Substitutions in a minibinder against a cyanobacterial putative tyrosine phosphatase

The target was a putative tyrosine phosphatase from Cyanophyceae, possibly a single domain of the protein.

Target sequence: MMLCARAILSKAHSLNANWFCGTINDTKLYRLMNATLGIKAIVSVMDDPSNLDLYKQAEIPYRWLPTKGGTAPSPEQVQELQSFVDKQNQLGNAVAVHCTSGNRRTGTMLAAYLIQSGMLYDDAMHVIQTANPNAELREAQTNFLQALAKQ

Starting binder: ELFRGRVEVFVLSREGIMSLEIRLDEDTDELEIVVTSERSIEELRRIIERILSELGITEYELSAP

Predicted complex (target, then binder):
């Protein structure tokens, strides 16, 4: 299911102005996700470490699983993701996985998580495409996922 | 900087997987929030309305494709 909200921002709303007149950092996004979705932890798949100091200063639980753009993660990174998400979910917490440029790396990591949890390759790819219809993984990424699924 | 174009996250919980996308067109001040999951439209509506409330946005249009 997909639901879209559209709004025109107003300068008369000072809270809206604070969110959107400047840059929003990952800390404000985390606070929003925590309040609305129960997110307590973040996984970053970006190879740029620039947001990690913000998470540390804000005492936000996180894991950094860096991958270069257009590449697949390692099997060890997928294992670390699975352990981290399973621990948080056991505590009743949700986990956000994000990348601020493109969604190929995030989609690859998420599909790998599903496959590692026992899902068939085709089913995992369907979940990713349903959740993000614009995700177009590269050949290196699909090759990694197919290999992971044969294990 | 996260809202100069597009921000997308995947949310992993016991209830499944959800995609959250937030886009801001700085030229028109149009905000678009998209939620996608296996959940019902009624559940997605509650989630998106909570996000809008937390952002202080009271005037918006909802649509489902």

All structures and binding changes here came from a model's predictions of each variant's interface, and none was measured.

1. E59Q had a neutral predicted effect. Binder E59 sat in a loop and only grazed target A7, and glutamine did the same. The charge seemed to matter little at this peripheral position, and the starting design remained the running best.

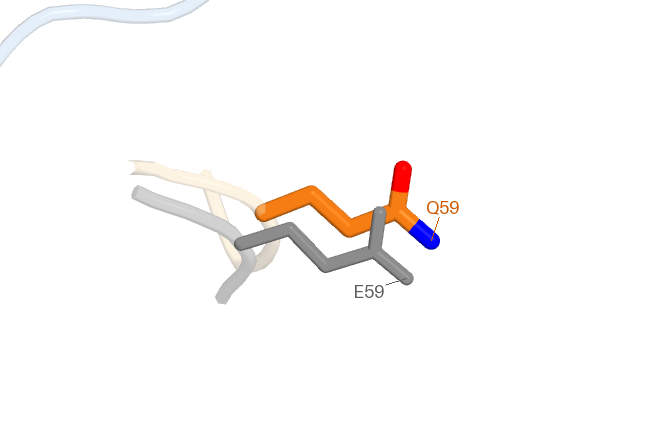
Binder E59Q, with no target residue near enough to draw; close-ups show the old side chain in gray, the new one in orange and target residues in blue. These views use one predicted model apiece and draw its polar contacts as dashes; the text counts only contacts that most of the models share.

2. With E32P, the predicted effect was strongly negative. E32, in the binder's third strand, had packed against target C4 and R6 and formed a salt bridge with R6. The variant could not be placed on the target with confidence. Proline cannot make that salt bridge, and it probably also distorted a strand whose neighboring residues hydrogen-bonded to the target backbone.

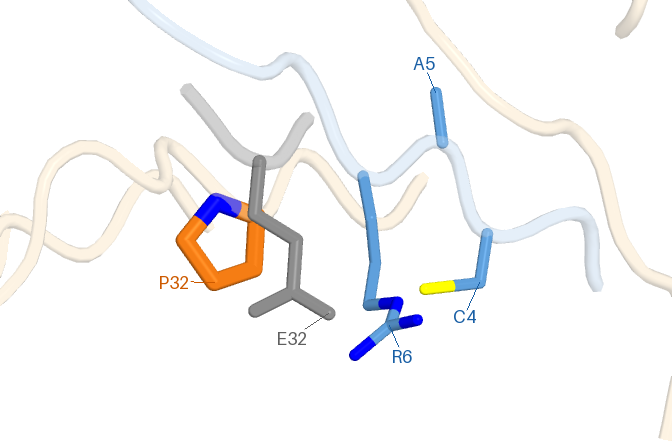
Binder E32P beside target C4, A5 and R6.

3. S19G was expected to be a stronger binder and became the running best. S19, in the second strand, had packed on target A131 and hydrogen-bonded to its backbone, whereas glycine hardly reached it. Binder T36 gained a hydrogen bond to the A131 backbone, and binder L24 gained packing on target L9. Removing the side chain may have relieved crowding against the target helix.

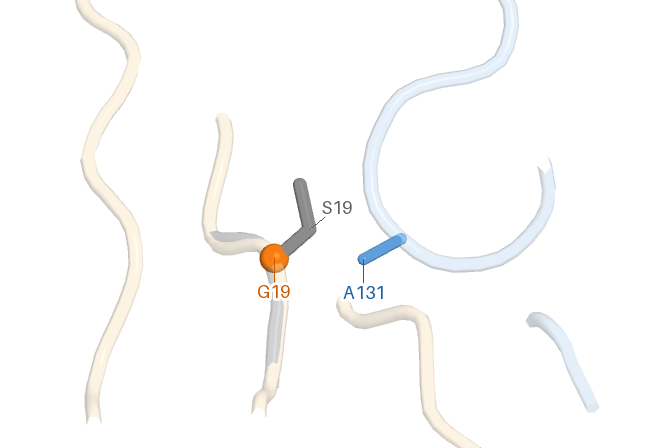
Binder S19G next to target A131.

4. V9E was expected to be a much weaker binder. V9, in the first strand, had packed against target H98, and with glutamate the model found no reliable binding arrangement. The surroundings were largely nonpolar, including target M33, I39 and A96, so the cost of burying a charge was a likely cause.

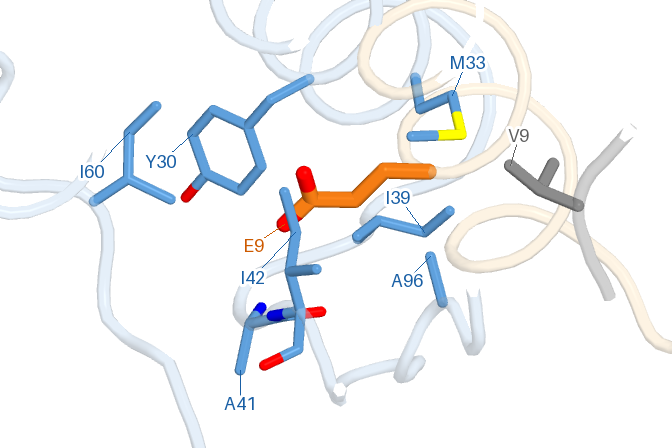
Binder V9E, laid onto the earlier design's pose, among target Y30, M33, I39, A41, I42, I60 and A96.

5. E1Q left predicted binding essentially unchanged. The binder's N-terminal glutamate had no persistent contact with the target, and glutamine only brushed target T23 and I24. Binder L31 regained packing on target F20 without evident benefit, and the substitution was not kept.

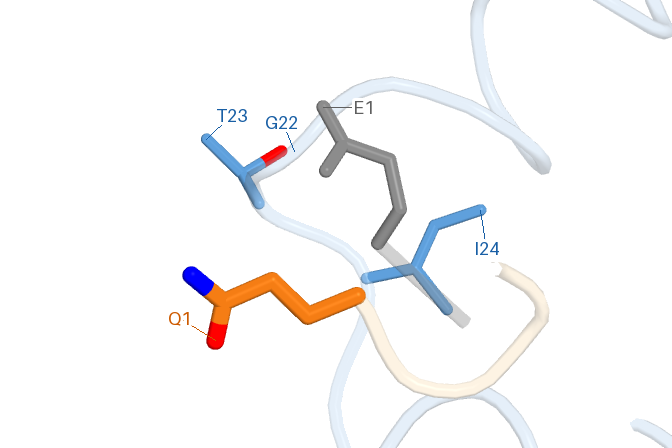
Binder E1Q near target G22, T23 and I24.

6. The predicted effect of S37G was negative. S37, at the end of the third strand, made a backbone hydrogen bond to target M1, which glycine preserved. A few contacts even appeared elsewhere, so the contacts did not explain the decline. Glycine's flexibility may have loosened the end of the strand.

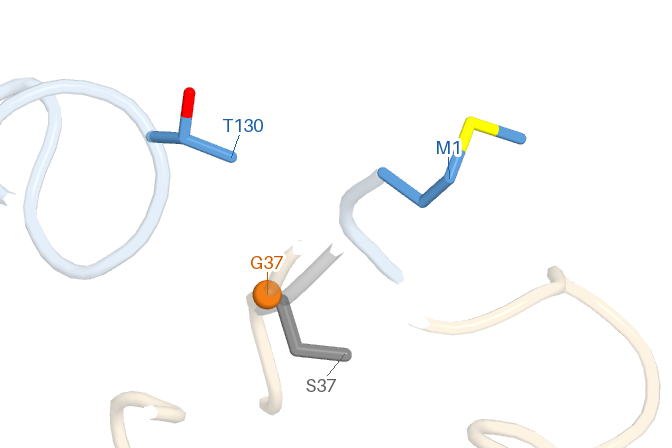
Binder S37G with target M1 and T130.

7. T36S had a positive predicted effect and joined S19G in the running best. Serine kept threonine's third-strand packing on target M2 and A131 but gave up the hydrogen bond to the A131 backbone. Binder E38 gained a hydrogen bond to target H126, while binder F3 and V9 gained packing on target L29 and A96, respectively. Losing a methyl group may have let the binder settle more comfortably.

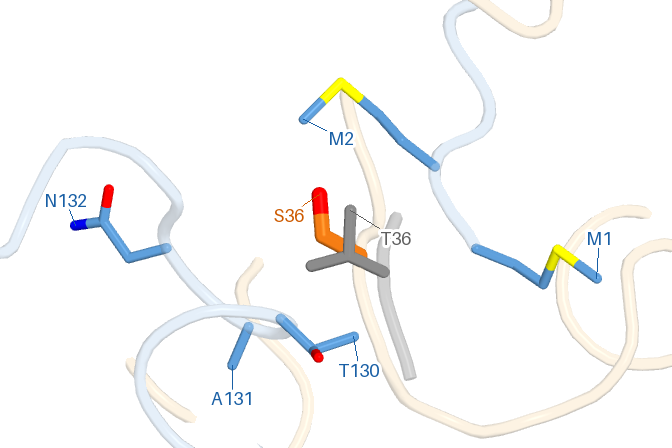
Binder T36S among target M1, M2, T130, A131 and N132.

8. For I17F, the predicted effect was strongly negative. I17, in the second strand, had rested on a hydrophobic helical patch formed by target L110, L114 and V127. Phenylalanine kept L110 and V127 but traded L114 for A131, suggesting that the ring fitted this patch poorly. The binder's N-terminal loop also lost the backbone hydrogen bonds from L2 and F3 to target D26, and L2's packing on target H98.

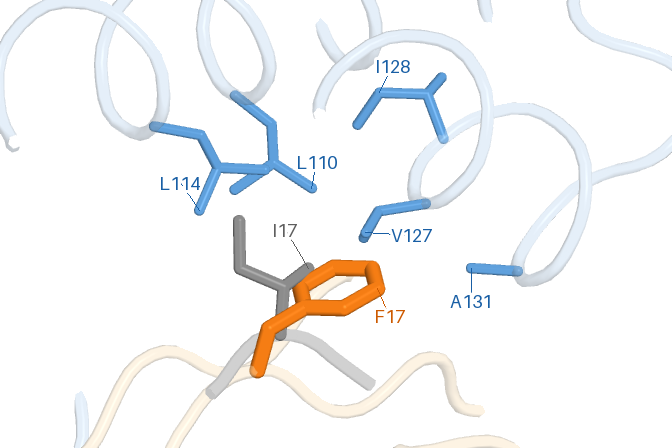
Binder I17F against target L110, L114, V127, I128 and A131.

9. M18E and L62F together were expected to give a far weaker binder. M18, in the second strand, had packed on target L37, and L62, in the fourth, on target A5. No dependable complex emerged for the variant. Either a charge against leucine or a bulky ring against the target strand could have been responsible, and the pair did not separate them.

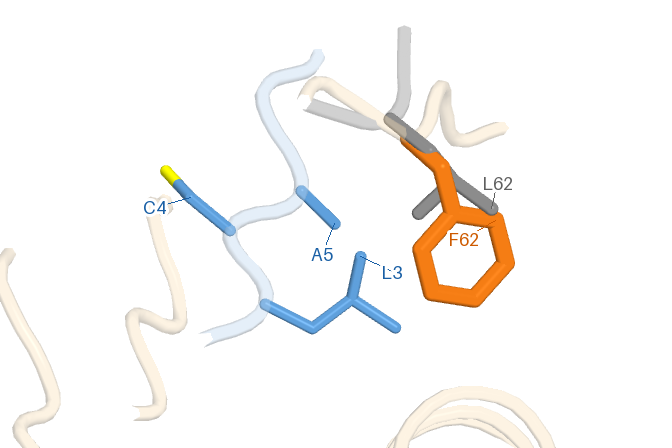
Binder L62F, laid onto the earlier design's pose, beside target L3, C4 and A5.

10. E59L had a large negative predicted effect. In the running best, this loop glutamate lightly touched target A7, K11 and H13. Leucine held no lasting contact, the binder shifted on the target, and its N-terminal contacts with target D26 and H98 disappeared. Since glutamine had been tolerated earlier, the position may have needed polarity more than charge, though such light contacts hardly explained the size of the drop.

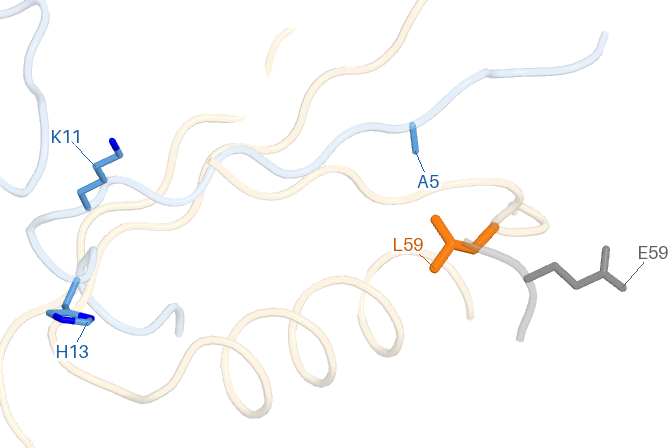
Binder E59L near target A5, K11 and H13.

11. T58Y made no appreciable difference to predicted binding. Threonine in this binder loop had skimmed target S14, and tyrosine packed against it. The fuller contact with a small polar residue apparently added little, and the running best kept T58.

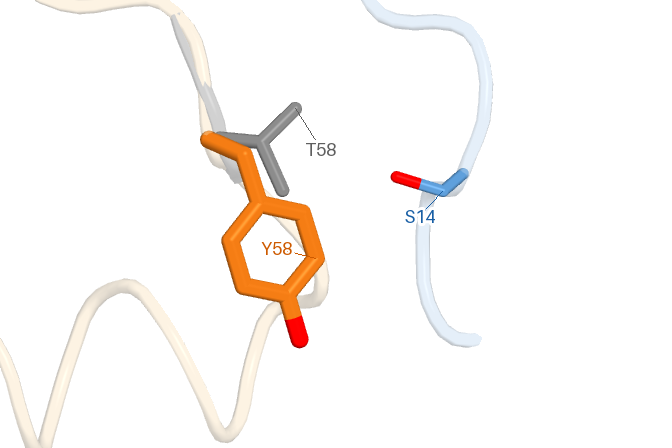
Binder T58Y beside target S14.

12. G19S, which restored the starting residue, was expected to be a much weaker binder. Serine packed on target A131 again, where glycine had scarcely touched it, but its original hydrogen bond did not return. The N-terminal contacts with target D26 and H98 were also lost. Glycine was thus preferred with either threonine or serine at binder position 36, consistent with limited room beside A131.

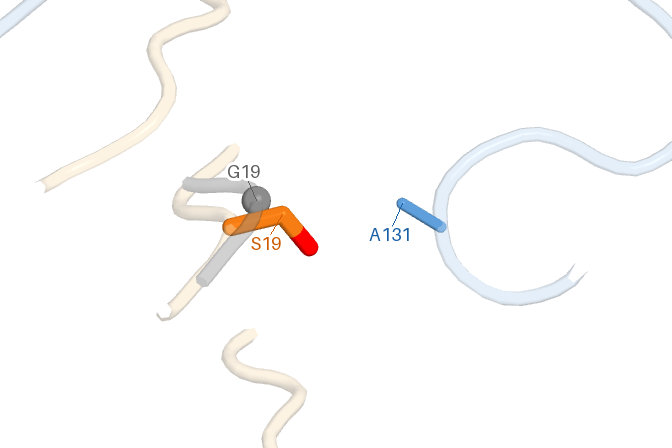
Binder G19S next to target A131.

13. The predicted effect of L44A was sharply negative. From the binder's helix, L44 had covered target M1, M2 and L3, while alanine only just reached L3. Shortening the side chain probably left a gap over the target's N-terminal strand. The binder again lost its contacts with target D26 and H98.

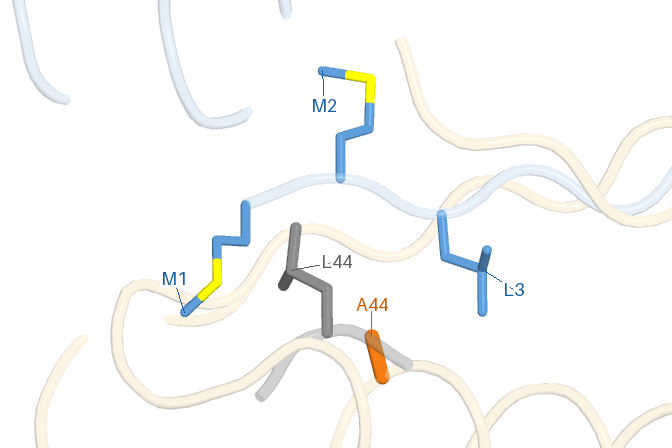
Binder L44A over target M1, M2 and L3.

14. S36P was expected to bind far more weakly. Proline retained serine's packing on target M2 and A131 and added P133, and binder E8 gained hydrogen bonds to target C99, T106 and N132, although the contacts with target D26 and H98 were lost. Position 36 lay between V35 and S37, both of which paired with the target backbone, so proline's rigid ring may have strained that stretch.

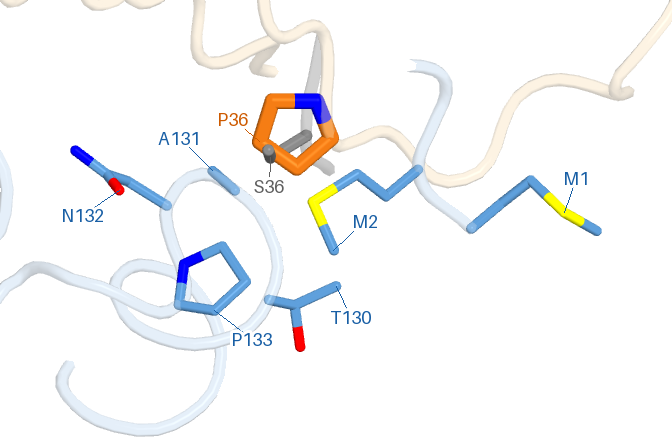
Binder S36P among target M1, M2, T130, A131, N132 and P133.

15. L2N combined with E32Q had a negative predicted effect. L2, in the N-terminal loop, had packed on target D26, Y55 and H98 and hydrogen-bonded to D26 through its backbone, but asparagine made no stable contact. In the third strand, Q32 kept target C4 but lost both the packing and the salt bridge with target R6. Either loss could have mattered, and neither was tested alone.

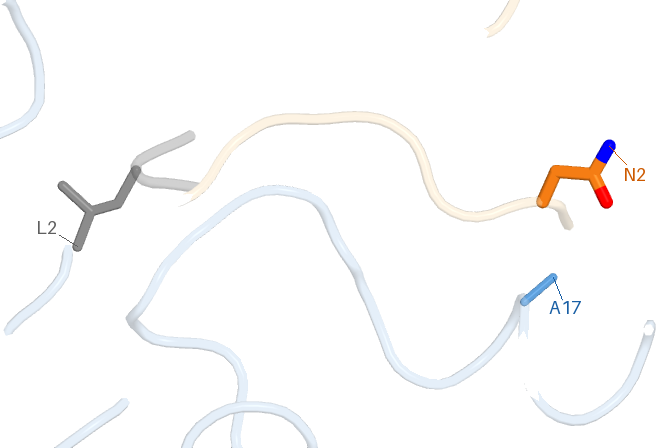
Binder L2N near target A17, with the old binder laid onto the new pose.

16. T28I with I51T was expected to be a considerably weaker binder. Loop position 28 only grazed target I8 with either residue. In the binder's helix, T51 kept isoleucine's packing on target T36 and added a hydrogen bond to its backbone, while the N-terminal contacts with target D26 and H98 were lost. A less hydrophobic helix face or an exposed isoleucine might have been costly, but the local contacts gave no clear explanation.

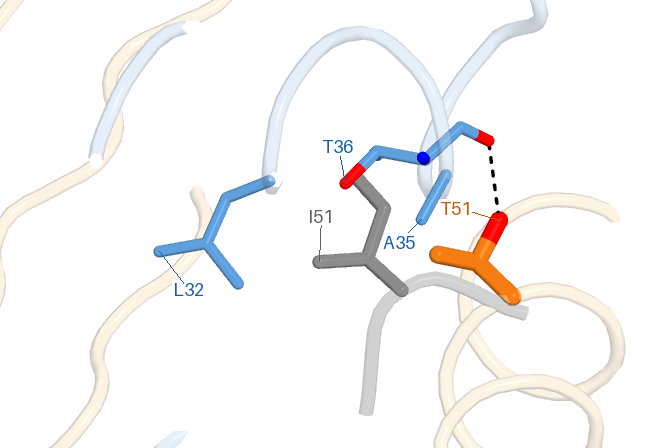
Binder I51T beside target L32, A35 and T36.

17. For L12V with D29N, the predicted effect was positive, and both entered the running best. In the first strand, V12 kept leucine's packing on target V85 and L110 and its backbone hydrogen bonds to target N89 and V95, but no longer packed on V97. In the third strand, N29 kept the backbone bond to target L9 and moved its packing from target S10 to L9. Valine's preference for strands or the removal of a charge may have helped, though neither substitution was isolated. The N-terminal loop also rearranged: binder F3 paired with the backbone of target G22 and packed on S101, and binder R4 packed on target A17. The contacts with target D26 and H98 were lost here too, so their loss alone did not signal weaker predicted binding.

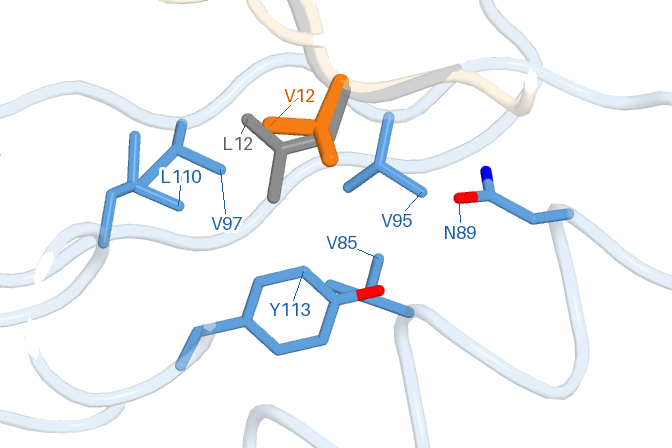
Binder L12V among target V85, N89, V95, V97, L110 and Y113.

18. E8R and L31M gave a variant expected to be a weaker binder. Like glutamate, arginine at first-strand position 8 only skirted target H98, S101 and N103. M31, in the third strand, reproduced leucine's backbone bond to target A7 and packing on target L9 and L15. Binder F3 and R4 lost their recently gained contacts, but whether the charge reversal or the more flexible methionine was responsible remained unclear.

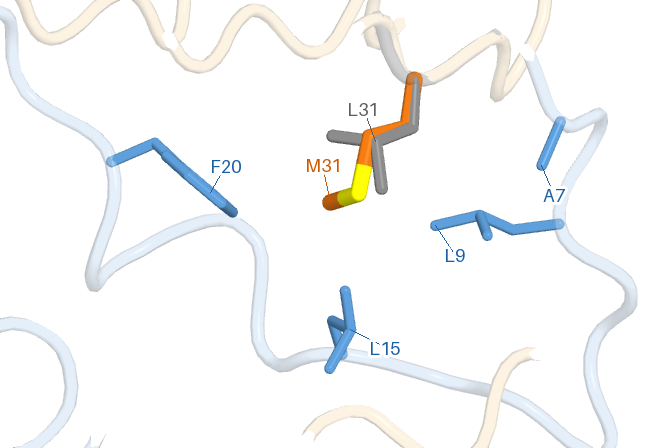
Binder L31M with target A7, L9, L15 and F20.

19. Y60D had a strongly negative predicted effect. The loop tyrosine had touched target R6 and A7 only lightly, and aspartate kept no regular contact. Binder F3, R4 and V11 lost packing on target S101, A17 and L37, respectively. The tyrosine's own contacts were too slight to explain this, and its ring may instead have supported the binder's fold.

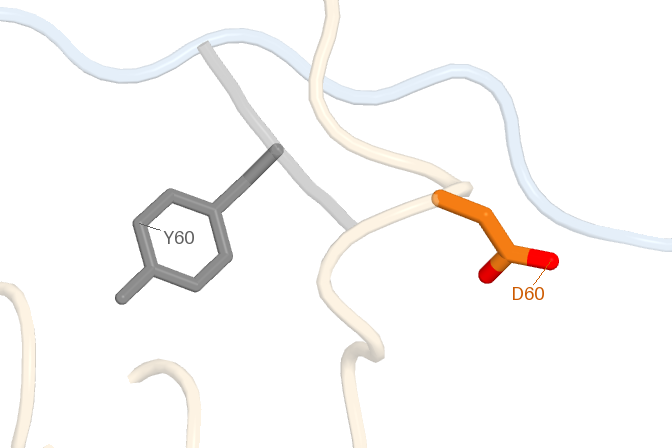
Binder Y60D, with the old binder laid onto the new pose and no target residue near enough to draw.

The best design overall was variant 17, carrying L12V, S19G, D29N and T36S. It was expected to be a much stronger binder than the starting design, and its interface was predicted with confidence.

Final binder: ELFRGRVEVFVVSREGIMGLEIRLDEDTNELEIVVSSERSIEELRRIIERILSELGITEYELSAP

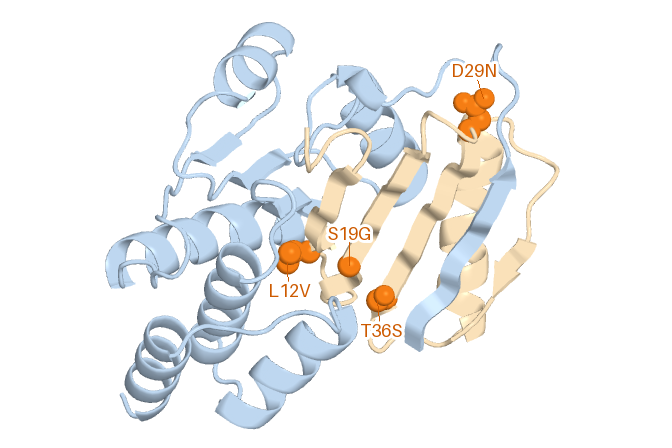
The final complex, with the target in pale blue, the binder in pale orange and side chains that differ from the start as orange spheres.

Against this target, the predictions favored extensive strand pairing. Binder N29, L31, I33, V35 and S37 hydrogen-bonded along the backbone of target M1 to L9, with E61 and S63 pairing with the same target strand. Binder F10 and V12 paired with target V97 and V95, and the binder's N-terminal residues with target F20 and G22.

Around that framework, the predictions favored hydrophobic side chains of fitting size: valine at binder position 9 near target I24 and A96, isoleucine at 17 on target L110, L114 and V127, and leucine at 44 over target M1 to L3. Beside target A131 they favored small residues, glycine at 19 and serine at 36. Binder E32 supplied a salt bridge to target R6, although its value was never cleanly isolated, and V12 and N29 were supported only as a pair. The periphery favored keeping binder Y60 and a polar residue at 59.

The predictions disfavored proline or a glycine at 37 in the third strand, a negative charge at 9, an aromatic ring at 17 and a shortened side chain at 44. Added contacts alone were a poor guide, since both single substitutions that improved predicted binding made a side chain smaller and gave up a hydrogen bond.